Side-chain swaps in a nanobody designed against a RelE/ParE family toxin

The target was a type II toxin-antitoxin system RelE/ParE family toxin from Streptomycetaceae, or possibly one domain of it.

Target sequence: MSGFDDAPDHEDGEDDPIVLSPQVEEFLDDPSTPAEVFSAVVAFLVDLRENPFPHLSMPVPGRPGMHSAPLRRDVGLVEYAVDEEADPPRVYVSRILRAD

Starting nanobody, numbered sequentially rather than by an antibody scheme: QVQLQESGGGLVQAGGSLRLSCTTSGRTSSTEADSWFRQAPGEEREFVGAIVPAFGATYYADSVKGRFTISRDNAKNTFYLQMNSLKTEDTAVYYCAAADRIDGFEEEDFLYWGQGTQVTVSS

Predicted complex (target, then binder):
């Protein structure tokens, strides 16, 4: 259940396999985010809807079900978890880790 | 093929509000980013803001943050630019644009363009 702080969170609703954490929602809403970083993150999220295991995704050691993948242009990493028991699988995007 | 048409431009006093609309037709399900640009006389076209329909995520140029809001109505194949607290500096021809794939928010990243609508903010 997600939207952003001034609206109840129905835009990222029950039909969307991608669920964004509050940190990621705040990231997308942060006016200080450079365009290069913002566009890389949203491009990744769109790709993740089509395939929750993109080619460069790697499991996070010691954290079962957690994955990380690099963002375009080396601006950071995205951490996410996949609930494969859901039908269709549900993806929880937990953190954006900026390279700067 | 995606076709875009703006509407809602006009004359407005500084401090006022105006809402622009961009109606899309064609293969609208293939566009990943919908955006607004503007061009004042003698200036290059500049990015105003964008929406990523899949997530409802929006991004704005610094000059309009907090004053402009982009939204989309999928049932009407239309996205909007709500402009509040307008300033004379906002006077420009406003264009809507769309991209099949998200790459960046530069003019060259958008393949489809409307014809433009004039917004004039008087003091």
């Amino acid at each position: 259940m997600s939207g952003f702080d001034d609206a109840p969170d129905h835009e990222d609703g029950e039909d969307d396999p991608i669920v964004l954490s509050p940190q990621v929602e705040e990231f997308l809403d942060d006016p200080s985010t450079p365009a290069e970083v913002f566009s890389a993150v949203v491009a990744f999220l769109v790709d993740l809807r089509e395939n929750p295991f993109p080619h460069l995704s790697m499991p996070v050691p010691g954290r079962p079900g957690m994955h990380s993948a690099p963002l375009r242009r080396d601006v950071g990493l995205v951490e996410y978890a996949v609930d494969e028991e859901a039908d269709p699988p549900r993806v929880y995007v937990s953190r954006i880790l900026r390279a700067d | 093929q995606v076709q875009l048409q703006e509407s809602g431009g006009g004359l407005v006093q500084a401090g006022g509000s105006l809402r622009l609309s961009c109606t899309t037709s064609g293969r609208t399900s293939s566009t990943e980013a919908d955006s607004w640009f503007r061009q004042a006389p003698g200036e290059e076209r500049e990015f105003v803001g964008a929406i990523v329909p899949a997530f409802g995520a929006t991004y704005y140029a610094d000059s309009v943050k907090g004053r402009f809001t982009i939204s989309r109505d999928n049932a009407k194949n239309t996205f909007y630019l709500q402009m509040n607290s307008l300033k004379t500096e906002d006077t420009a021809v406003y264009y809507c644009a769309a991209a099949d794939r998200i790459d960046g928010f530069e003019e060259e990243d958008f393949l489809y363009w409307g014809q433009g609508t004039q917004v004039t903010v008087s003091s």

All structures and outcomes were computed rather than measured, with each effect resting on how a prediction model rated the interface.

The first variant was Y59R, in the binder's CDR2 loop. The tyrosine had hydrogen-bonded to the backbone of target T33 and A35 and rested against P34, A35 and F38. With this swap, predicted binding went down from that of the starting design, which remained the running best. The model could not place the variant reliably. Arginine can donate hydrogen bonds, but it probably made a poor substitute for a flat ring on this largely nonpolar patch.

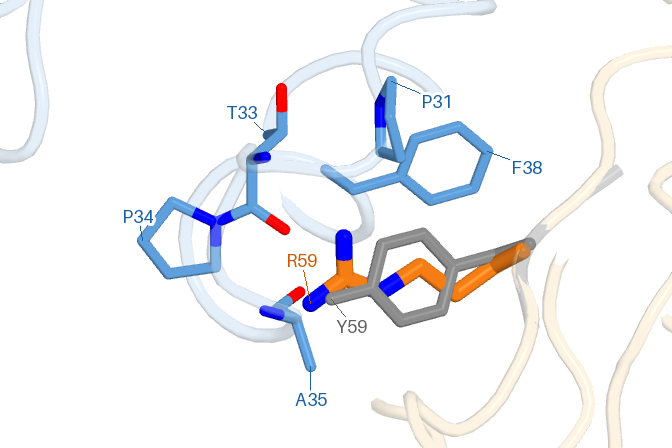
Y59R is overlaid on the earlier pose near target P31, T33, P34, A35 and F38, with the old side chain gray, the new one orange and target residues blue. These views use one predicted model apiece and draw its polar contacts as dashes; a bond that most other predictions lack is treated as absent in the text.

F55S changed another CDR2 residue, a phenylalanine that lay against target I18, L45, V46 and R49. The prediction was a large regression from the running best. No dependable binding arrangement emerged. Serine was presumably too small and polar to cover these mostly hydrophobic side chains.

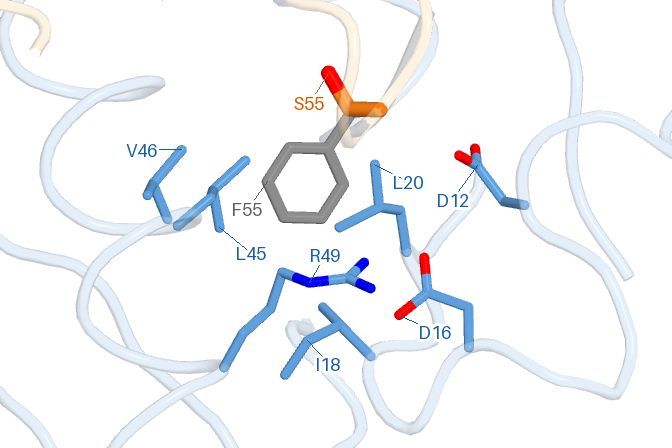
F55S is overlaid on the earlier pose, with target residues including I18, L20, L45, V46 and R49.

In the CDR3 loop, D103L replaced an aspartate that formed salt bridges with target R72 and R73 and a backbone hydrogen bond with S39. The model estimated that the swap boosted binding, and this variant became the running best. The leucine gave up those contacts and made backbone hydrogen bonds with R72 and R73. A salt bridge must repay the cost of stripping water from its charges, so the aspartate may have contributed less than its contacts suggested.

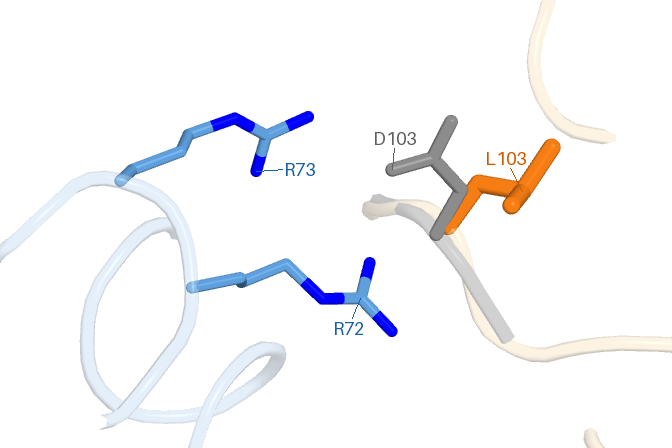
D103L is shown with target R72 and R73.

G104L, made with L103 now in place, altered the adjacent glycine, which only grazed target S39 and R72. This variant was expected to bind far less tightly than the running best. Its position on the target was uncertain. Glycine takes little room and permits unusual backbone angles, and the loop may have needed either property.

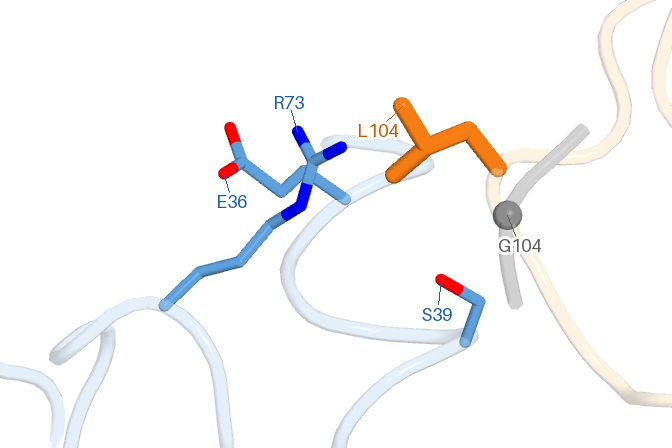
G104L is shown with target E36, S39 and R73.

L111D put a charge late in CDR3, where the leucine had no lasting contact with the target. Predicted binding stayed about where it was, and the swap was not kept. The aspartate did not engage the target either, which probably explained the tolerance. Elsewhere, binder framework residue K65 lost its packing against target P31, at no evident cost.

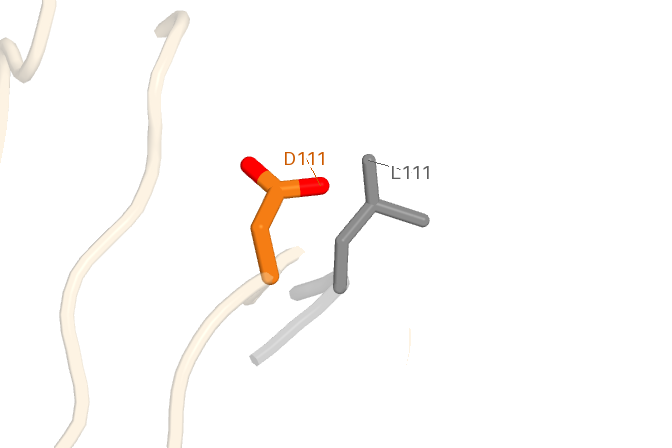
L111D is shown, with no target residue near enough to draw.

I102E changed a CDR3 isoleucine that sat against target V42 and A43 and shared a backbone hydrogen bond with R72. The computed result was a steep drop from the running best. The model found no trustworthy fit, plausibly because a carboxylate is costly to bury against the nonpolar face of a helix.

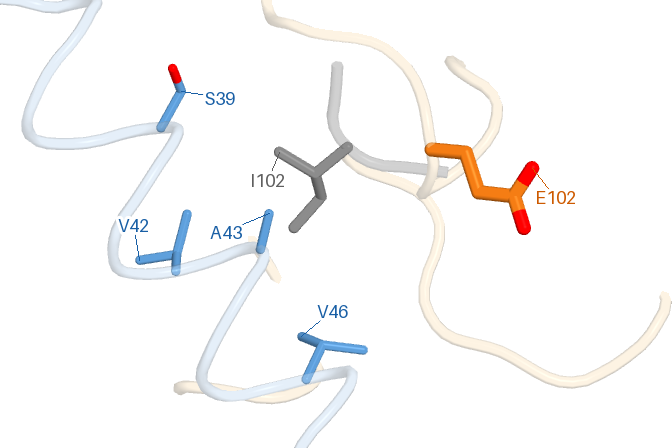
I102E is overlaid on the earlier pose near target S39, V42, A43 and V46.

I102N replaced the same isoleucine, beside target V42 and A43, with a neutral amide of similar size. By the model's estimate, this greatly diminished binding. The placement was again unreliable. Charge alone therefore seemed an incomplete explanation, and the loss of hydrophobic surface fitted both swaps.

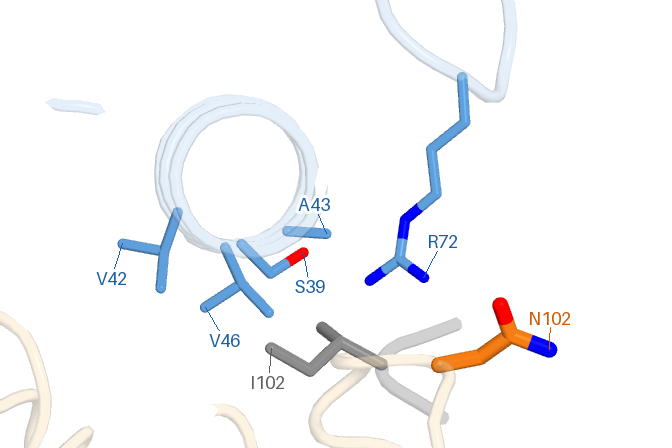
I102N is shown with target S39, V42, A43, V46 and R72.

F55M exchanged the ring that covered target I18, L45, V46 and R49 for a flexible, nonpolar chain. The variant was predicted to bind about as tightly as the running best and was not carried forward. Methionine kept only the L45 contact, while binder R101 gained a salt bridge with target E50. Hydrophobic character may have been enough here, although the new bridge could also have offset some lost packing.

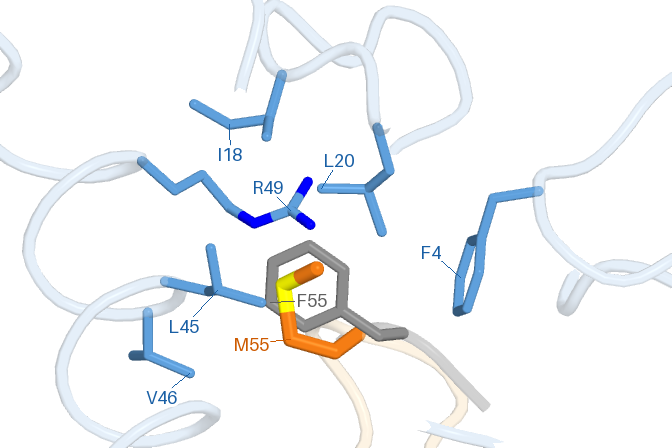
F55M is shown with target F4, I18, L20, L45, V46 and R49.

I102Y put an aromatic ring where the isoleucine met target V42 and A43. With this swap, modelled binding fell sharply. The model did not settle on a convincing complex. Tyrosine offers ample nonpolar surface, so its bulk, shape or hydroxyl was the likely obstacle.

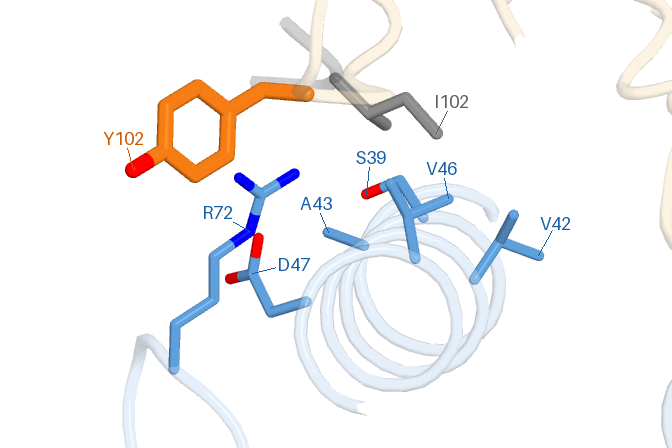
I102Y is shown with target S39, V42, A43, V46, D47 and R72.

Y59V shortened the tyrosine that, in the running best, touched target T33, P34, A35 and F38 and hydrogen-bonded to the backbone of T33 and A35. The prediction was a large step down from the running best. Valine still reached A35 and F38, but the hydrogen bonds vanished and the binder shifted on the target. Together with Y59R, this suggested that the site favored a ring and a hydrogen-bonding tip in one side chain.

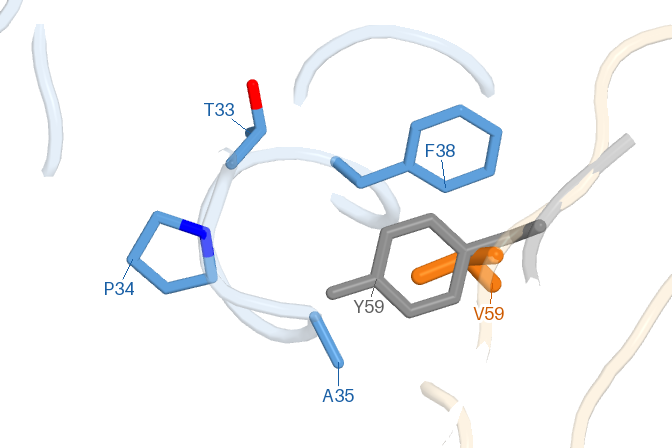
Y59V is shown with target T33, P34, A35 and F38.

F55Q placed an amide where the phenylalanine contacted target I18, L45, V46 and R49. The model estimated that binding was much weakened. It could not locate the binder with confidence. Glutamine is close in size to the tolerated methionine, which pointed to polarity as the problem, as it may have been for serine.

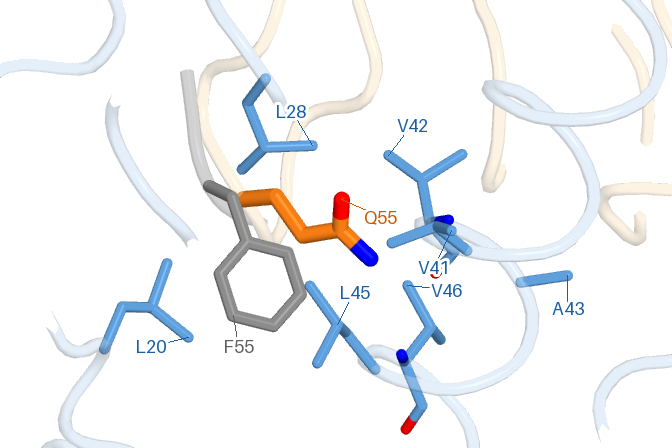
F55Q is overlaid on the earlier pose, with target residues including L20, L28, V42, L45 and V46.

I102M kept a nonpolar residue at the contact with target V42 and A43 but removed the branch. This variant was expected to bind less tightly than the running best. Methionine spread across target S39, V42, A43 and V46, but the binder moved and the backbone hydrogen bond with R72 was lost. The longer chain may have fitted only by displacing the loop, so touching more residues brought no predicted benefit.

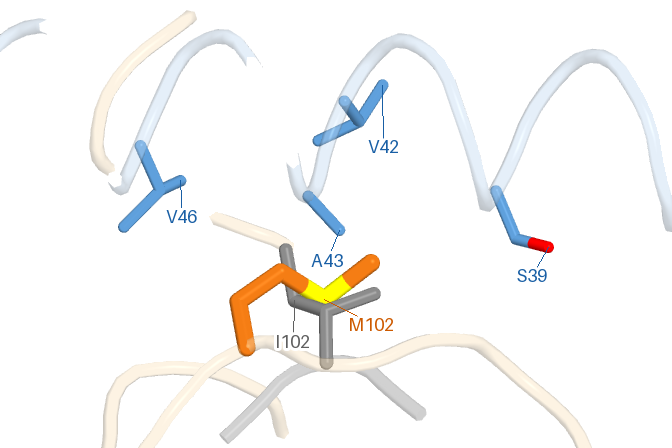
I102M is shown with target S39, V42, A43 and V46.

F105W enlarged a CDR3 ring that leaned on target F38 and S39. With tryptophan there, predicted binding went far down. The new ring kept both contacts and added target A35, while the binder changed its seating. The extra bulk probably pushed other parts of the interface out of alignment.

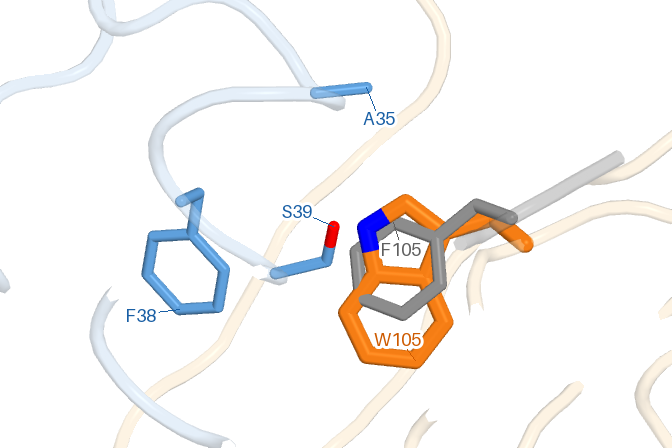
F105W is shown with target A35, F38 and S39.

G104H introduced a polar ring at the glycine that brushed target S39 and R72. The computed outcome was a severe regression from the running best. No reliable arrangement was found. Histidine and leucine differ chemically yet fared alike, supporting the inference that space or backbone freedom mattered here.

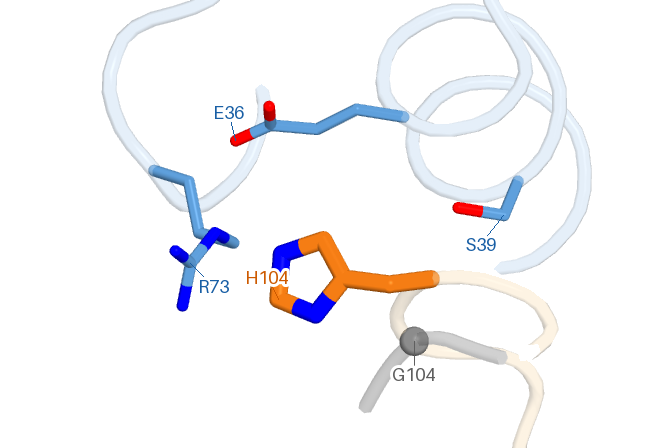
G104H is shown with target E36, S39 and R73.

R101H replaced a CDR3 arginine that formed a salt bridge with target D47 in the running best. The model estimated that binding was essentially unchanged, and the arginine was retained. Histidine made no persistent contact with the target, so the bridge had apparently added little, as is common for charge pairs exposed to water.

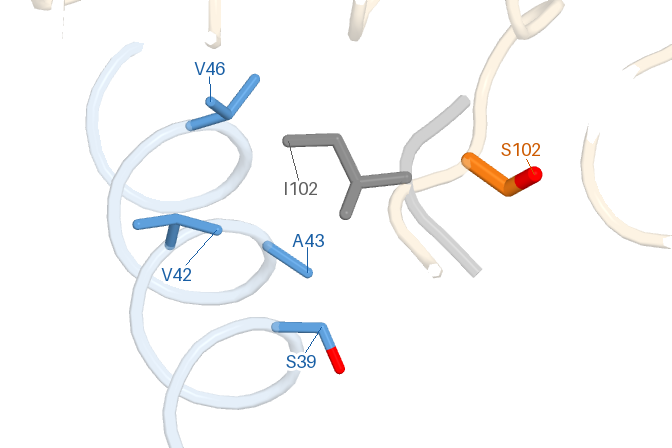
I102S is overlaid on the earlier pose near target S39, V42, A43 and V46.

That caption belongs to I102S, which was tried just before R101H and put a small hydroxyl side chain where the isoleucine touched target V42 and A43. The variant was expected to bind far less tightly than the running best. Its placement was uncertain, and like the other polar swaps here, it probably left the nonpolar helix face poorly covered.

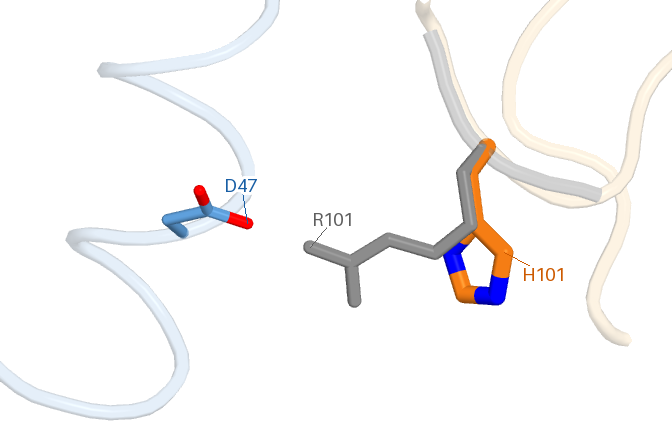
R101H is shown with target D47.

A33L enlarged an alanine in the binder's CDR1 loop that had no consistent contact with the target. With this swap, predicted binding went up, and the variant became the running best. The leucine made no lasting target contact either, though binder F105 now reached target A35. The contacts did not clearly explain the gain. Leucine may have helped support the binding loops from within the nanobody.

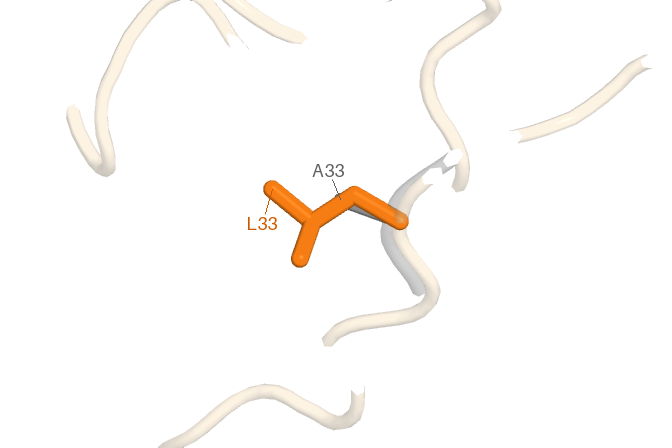
A33L is shown, with no target residue near enough to draw.

The best design overall carried D103L and A33L. It was predicted to bind far better than the starting design, with moderate confidence in the modelled interface.

Final sequence: QVQLQESGGGLVQAGGSLRLSCTTSGRTSSTELDSWFRQAPGEEREFVGAIVPAFGATYYADSVKGRFTISRDNAKNTFYLQMNSLKTEDTAVYYCAAADRILGFEEEDFLYWGQGTQVTVSS

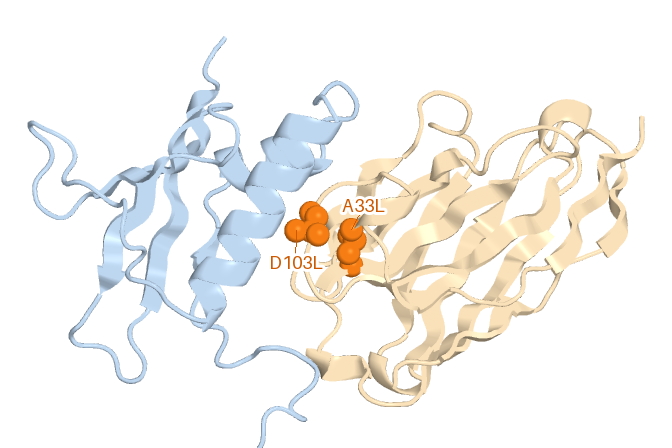
The whole final complex is shown with the target pale blue, the binder pale orange and the side chains that differ from the start as orange spheres.

The predictions favored a binder that covered the target's helical surface from A35 to R49 with closely fitting, mostly nonpolar side chains, led by binder positions 55, 59, 102 and 105. Position 55 needed a hydrophobic residue near target L45, with phenylalanine and methionine faring alike. Position 59 favored tyrosine, which combined packing with hydrogen bonds to the target backbone. Isoleucine outperformed every alternative tried at 102, beside target V42 and A43, and phenylalanine suited 105 much better than tryptophan. Around these anchors, the predictions favored glycine at 104 and leucine at 103 and 33, while the single swaps at 101 and 111 mattered little. They argued against polar residues at 55 or 102, extra bulk at 102, 104 or 105, and keeping a residue merely because it formed a salt bridge.